Interviewer: The target is the isochorismatase family protein YecD from Microbacterium. Its site is mostly loops, mixing greasy side chains with charged ones and backbone groups. How does a nanobody cover the greasy parts while giving the polar ones partners?

The target sequence is: MIPKDPSGVSPDAALLVIDLQRGTAANPFVTPIEDVVAHAGRLATAFRAHGMPVAVATFALGGAPGRSEPEGFGDALPEVGEGPEDLRVTRTAWSAFSGTDLDQQLRARGIHRLVVVGVATSIGVESTLRDAHDRGYELVVVADAVTDLAAETHENSIGRIFPMMAQVVEAAELLTALDIRP

The starting nanobody is: QVQLVESGGGLVQTGDSLRLSCAASGRIFDDDGMGWFRQAPGKERELVAAINWSGDTTYYADFAKGRFTISRDNAKNMLYLRMSSLKPEDTAVYYCAALWLDPGFLFYFFVLYWGQGTQVTVSS

Designer: It starts mainly with CDR3 aromatics for packing and CDR1 aspartates that pair with the target's Arg67. Numbering is sequential along each chain, not an antibody scheme. All structures and binding effects here are computed predictions, not experimental results.

Interviewer: Take the binder mutations D31M and F109A. Asp31 forms a salt bridge with the target's Arg67, and Phe109 rests on its Pro28.

Designer: The variant scores level with the start and is not kept. Met31 only grazes Arg67, and Ala109 the target's Asn27. The pose shifts and the binder's Phe105 meets the target's Trp94, which may offset the losses.

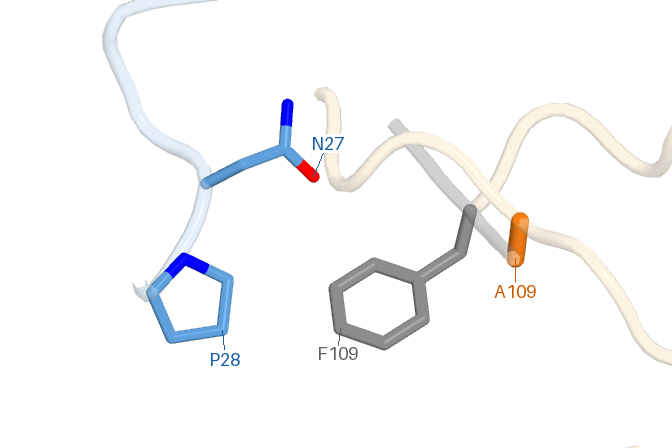
F109A beside the target's Asn27 and Pro28, with the old side chain gray, the new one orange and target residues blue. Only one of the repeated predictions is pictured each time, with dashes for its possible hydrogen bonds; some don't hold up in repeat predictions, and the text doesn't count them.

Interviewer: What about D31W, W100E, F109H and Y113A? Besides those Arg67 and Pro28 contacts, Trp100 lies against the target's Phe59 and Leu61, while Tyr113 brushes its Pro70.

Designer: Together they are predicted to weaken binding, and no reliable pose emerges. A carboxylate facing that greasy patch could be costly, but no single mutation can be blamed.

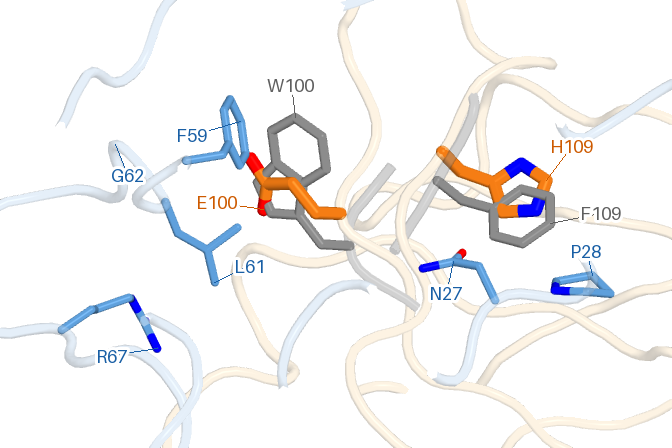
F109H and W100E with the target's Pro28, Phe59, Leu61 and Arg67.

Interviewer: And W100Y alone, putting a smaller ring against Phe59 and Leu61?

Designer: It is predicted to stabilize the complex and becomes the current lead. Tyr100 keeps those contacts and also packs against Arg67. The pose shifts, and the binder's Phe110 leaves the target's Phe73. A single ring may fit this space more easily than an indole.

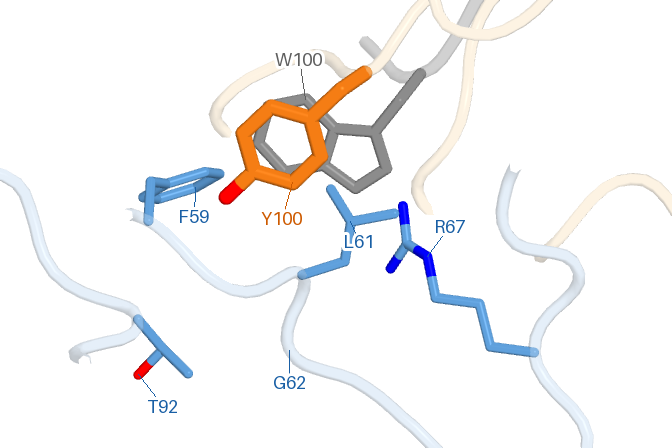
W100Y among the target's Phe59, Leu61, Gly62 and Arg67.

Interviewer: Consider D32R, F105G, F110S and V111Y. Asp32 pairs with Arg67, and Phe105 has no stable contact. Phe110 touches the target's Thr24, Asn27 and Leu149, and Val111 packs against Asn27 and hydrogen-bonds to it through the backbone.

Designer: This scores far below the current lead, with no trustworthy pose. Placing a positive charge near Arg67 and removing the ring at 110 are both plausible causes.

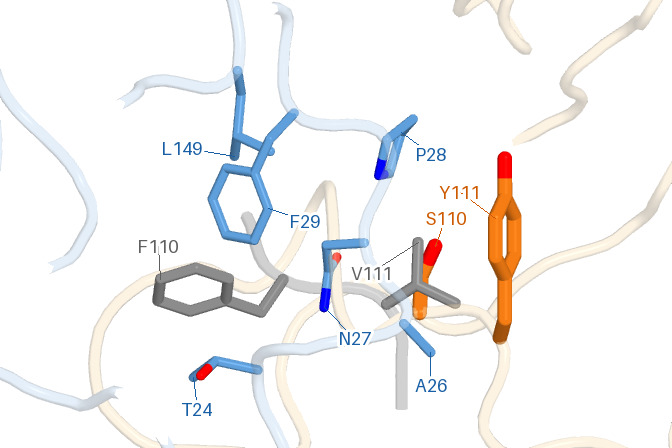
F110S and V111Y laid onto the earlier design's pose, near the target's Thr24, Asn27 and Leu149.

Interviewer: The binder's Tyr113 now hydrogen-bonds to the target's Ser68 and Glu69 backbone, and packs against Glu69 and Pro70. What does Y113F do?

Designer: Predicted binding is essentially unchanged, so tyrosine stays. Phe113 packs along Ser68, Glu69 and Pro70 without those bonds, and Phe105 gains contact with Trp94. The hydroxyl appears dispensable.

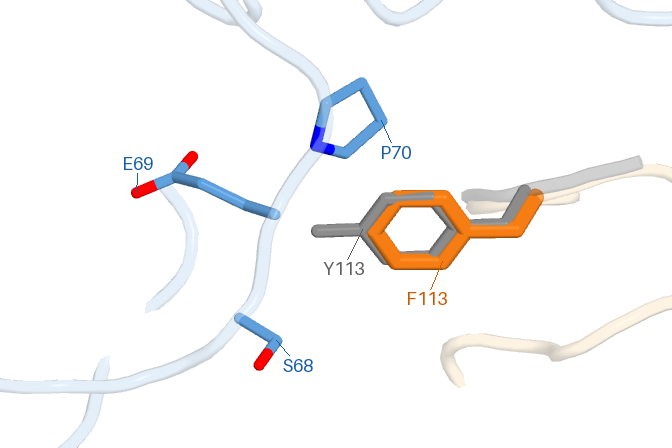
Y113F against the target's Ser68, Glu69 and Pro70.

Interviewer: How about F29S with F110W? The binder's Phe29 leans on Arg67, and Phe110 on Thr24, Asn27 and Leu149.

Designer: The pair is predicted to strengthen binding and is carried forward. Ser29 still touches Arg67. Trp110 keeps the old partners and adds the target's Phe29, Phe59 and Val119, while the binder's Leu112 gains Phe73 and its Tyr108 loses Trp94. The indole probably fills this hydrophobic area better, though its effect isn't separated from the serine's.

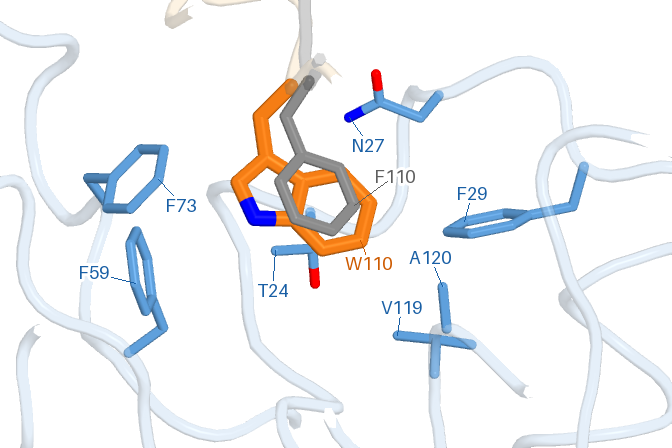
F110W among the target's Thr24, Asn27, Phe29, Phe59 and Val119.

Interviewer: Suppose Y100W and W110F restore the original rings at those packing positions, alongside D56S in CDR2 and P103G, where neither residue has a steady contact.

Designer: That is predicted to destabilize the complex. Phe110 covers only Thr24, Phe59 and Phe73. Trp100 keeps its neighbours and bonds to the target's Gly62 backbone, but the Asp31 salt bridge disappears. Ser56 and Gly103 make no lasting contact. Reduced packing at 110 is a likely contributor.

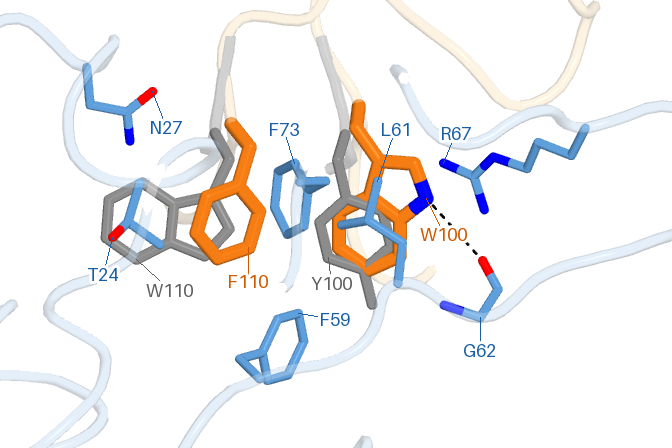
W110F and Y100W with the target's Thr24, Phe59, Leu61, Gly62 and Phe73.

Interviewer: What of Y100H with D102F? Tyr100 touches Phe59, Leu61 and Arg67, and Asp102 both packs against Trp94 and hydrogen-bonds to it.

Designer: The variant scores below the current lead. His100 stays on Phe59 and Leu61 and hydrogen-bonds to Arg67, while Asp31 loses its salt bridge. Phe102 packs against Trp94 and the target's Ile123 without the hydrogen bond. Histidine may be too polar for its patch, but either mutation could be responsible.

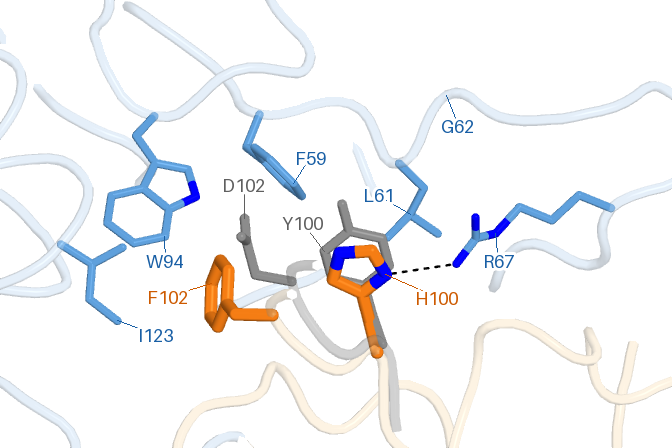
Y100H and D102F with the target's Phe59, Leu61, Arg67, Trp94 and Ile123.

Interviewer: In CDR1, the binder's Arg27 only skims the target's Ser68. Does R27H matter?

Designer: It scores about the same and is set aside. His27 is just as marginal, which probably explains the indifference, although the framework's Trp114 gains contact with Pro28.

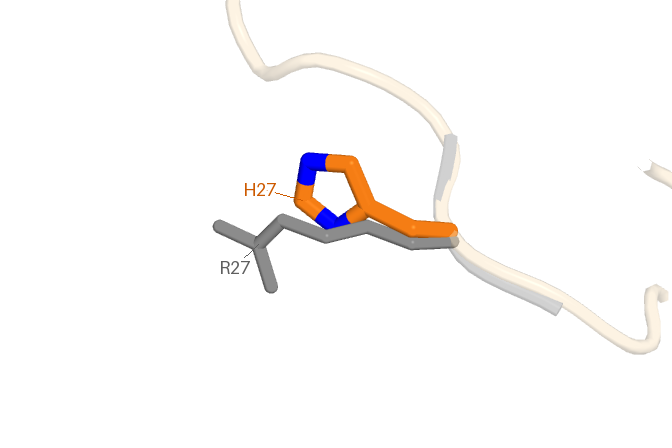
R27H, with no target residue near enough to draw.

Interviewer: And Y100F, removing the hydroxyl from the ring beside Phe59, Leu61 and Arg67?

Designer: No real change in binding is predicted, and Tyr100 remains. Phenylalanine keeps the same partners, suggesting that the six-membered ring does the work.

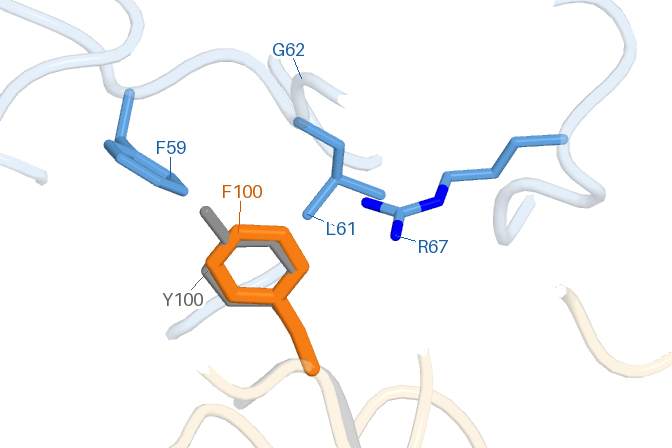
Y100F among the target's Phe59, Leu61, Gly62 and Arg67.

Interviewer: The binder's Phe109 now sits against Leu149. What happens with F109R?

Designer: It is predicted to stabilize the complex, giving a new lead. Arg109 packs against Phe59 and Trp94, and Tyr108 moves from Ile123 to Leu149. Arginine's long chain and flat tip can lie against aromatic rings, which may outweigh its unfavorable closeness to the target's positively charged Arg91.

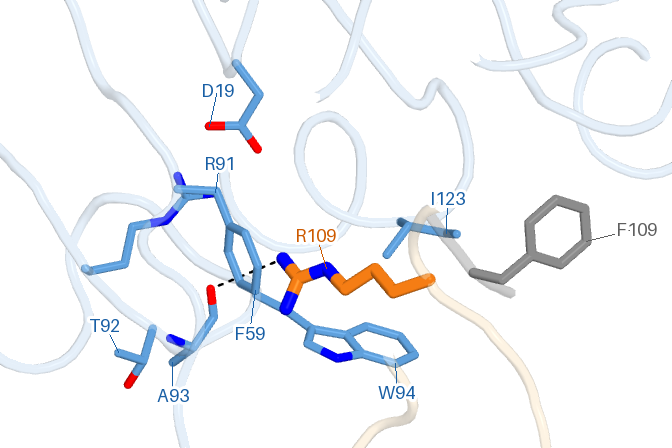
F109R near the target's Asp19, Phe59, Arg91 and Trp94.

Interviewer: Take R109S with L112H. Arg109 has those aromatic contacts, and Leu112 touches the target's Leu61, Pro70 and Phe73.

Designer: The pair is predicted to weaken binding greatly, and the pose becomes uncertain. Serine likely cannot reach the rings, and histidine brings polarity to a greasy spot. Their shares of the damage are unknown.

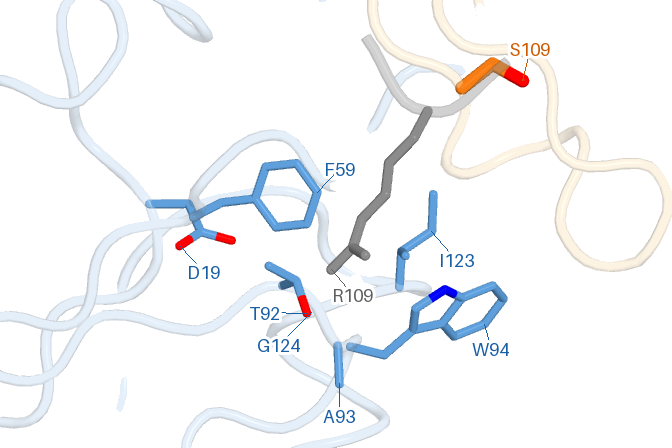
R109S laid onto the earlier design's pose, near the target's Phe59, Trp94 and Ile123.

Interviewer: What about D102L alone, giving up the aspartate's hydrogen bond and packing with Trp94?

Designer: It scores on a par with the current lead and is not adopted. Leu102 packs against Phe59 and Ile123, while Arg109 loses Trp94. New hydrophobic contact seems roughly to repay what is lost.

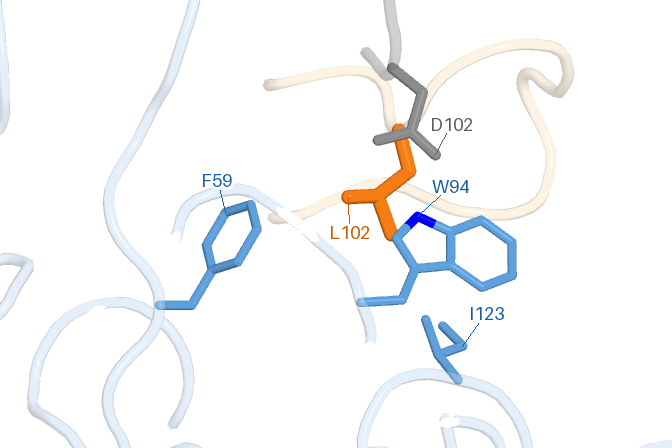
D102L with the target's Phe59, Trp94 and Ile123.

Interviewer: Now combine D102L with D56S, P103G and Y108Q. Asp102 holds Trp94, Asp56 and Pro103 lack steady contacts, and Tyr108 rests on Leu149.

Designer: This scores above the current lead, and all four are kept. Leu102 again meets Phe59 and Ile123, and adds a backbone hydrogen bond to Trp94. Gln108 packs against Ile123, Trp110 takes up Leu149, Gly103 grazes Trp94, and Ser56 stays clear. Since D102L alone is neutral, the gain needs something from the others. Perhaps glycine lets the loop settle, though P103G and D56S also appear in an earlier variant that scores below its lead.

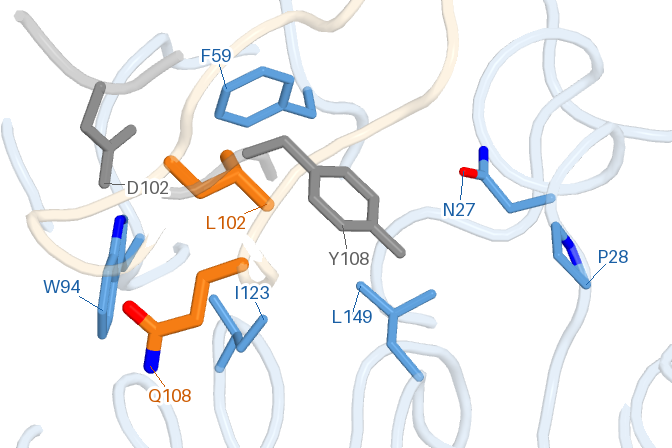
D102L and Y108Q with the target's Phe59, Trp94, Ile123 and Leu149.

Interviewer: What does Y113L do? The tyrosine still bonds to Ser68 and the Glu69 backbone and packs against Glu69 and Pro70.

Designer: It is predicted to destabilize the complex severely. Leu113 holds no steady contact, Asp32 loses its salt bridge, and the binder's Arg27 ends up near the like-charged Arg67. Since phenylalanine is tolerated here in an earlier lead, the flat ring probably anchors this target loop in a way branched leucine cannot.

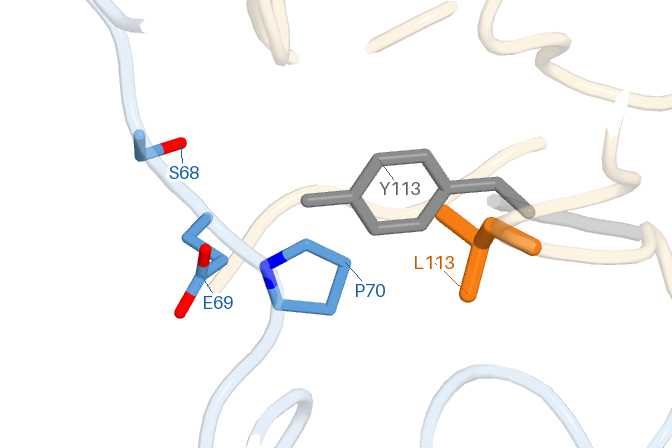
Y113L beside the target's Ser68, Glu69 and Pro70.

Interviewer: And Q108M, where the glutamine lies against Ile123?

Designer: Predicted binding holds steady, so Gln108 stays. Methionine makes the same contact, while Leu102 loses its backbone bond to Trp94. A flexible chain of this length appears to suffice, polar or not.

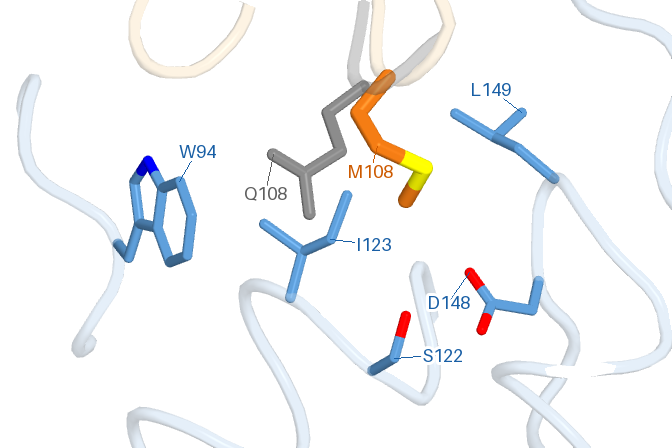
Q108M near the target's Trp94, Ile123 and Leu149.

Interviewer: The binder's Gly104 has no stable contact with the target. What about G104I?

Designer: It is predicted to strengthen binding and is kept. Ile104 has no stable contact either, so the contacts do not explain the gain. It might restrict the shape of CDR3, but that is conjecture.

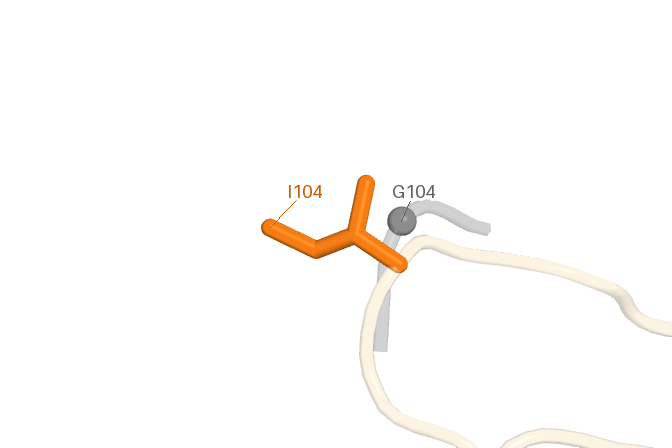
G104I, with no target residue close enough to be shown.

Interviewer: Which design comes out best?

Designer: That one, which scores far above the start and has a confidently predicted interface. It carries F29S, D56S, W100Y, D102L, P103G, G104I, Y108Q, F109R and F110W.

Its sequence is: QVQLVESGGGLVQTGDSLRLSCAASGRISDDDGMGWFRQAPGKERELVAAINWSGSTTYYADFAKGRFTISRDNAKNMLYLRMSSLKPEDTAVYYCAALYLLGIFLFQRWVLYWGQGTQVTVSS

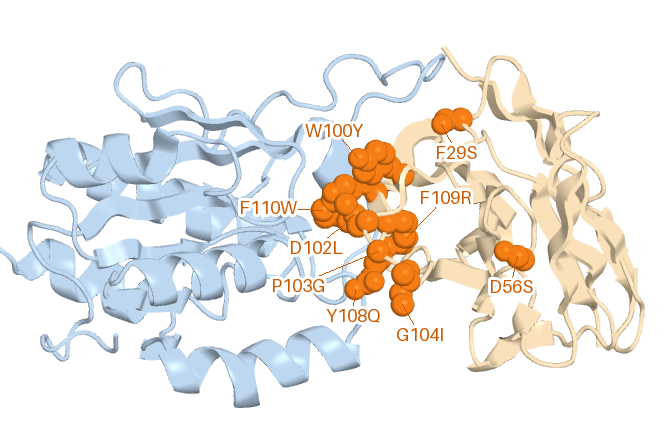
The final complex, with the target pale blue, the binder pale orange and side chains that differ from the start as orange spheres.

Interviewer: So what does this target want from a binder?

Designer: The predictions favor aromatic anchors in CDR3: tyrosine or phenylalanine at 100 against the target's Phe59, Leu61 and Arg67, tryptophan at 110 spanning Thr24, Phe29, Phe59 and Val119, and a ring at 113 along Ser68 and Pro70. Around them, the binder's Leu112 covers Leu61 and Pro70, and Leu102 and a flexible residue at 108 cover Ile123. Arginine is favored over phenylalanine at 109, and isoleucine over glycine at 104, though neither is a clear contact in the final model. The polar links to preserve are the binder's Asp32 to Arg67, Val111 to Asn27, and Trp114 to the Ala26 backbone.

The clearest thing to avoid is replacing the ring at 113 with leucine. The predictions also disfavor polar or charged residues at 100, 110 and 112 and a positive charge at 32, but those warnings come only from combined mutations.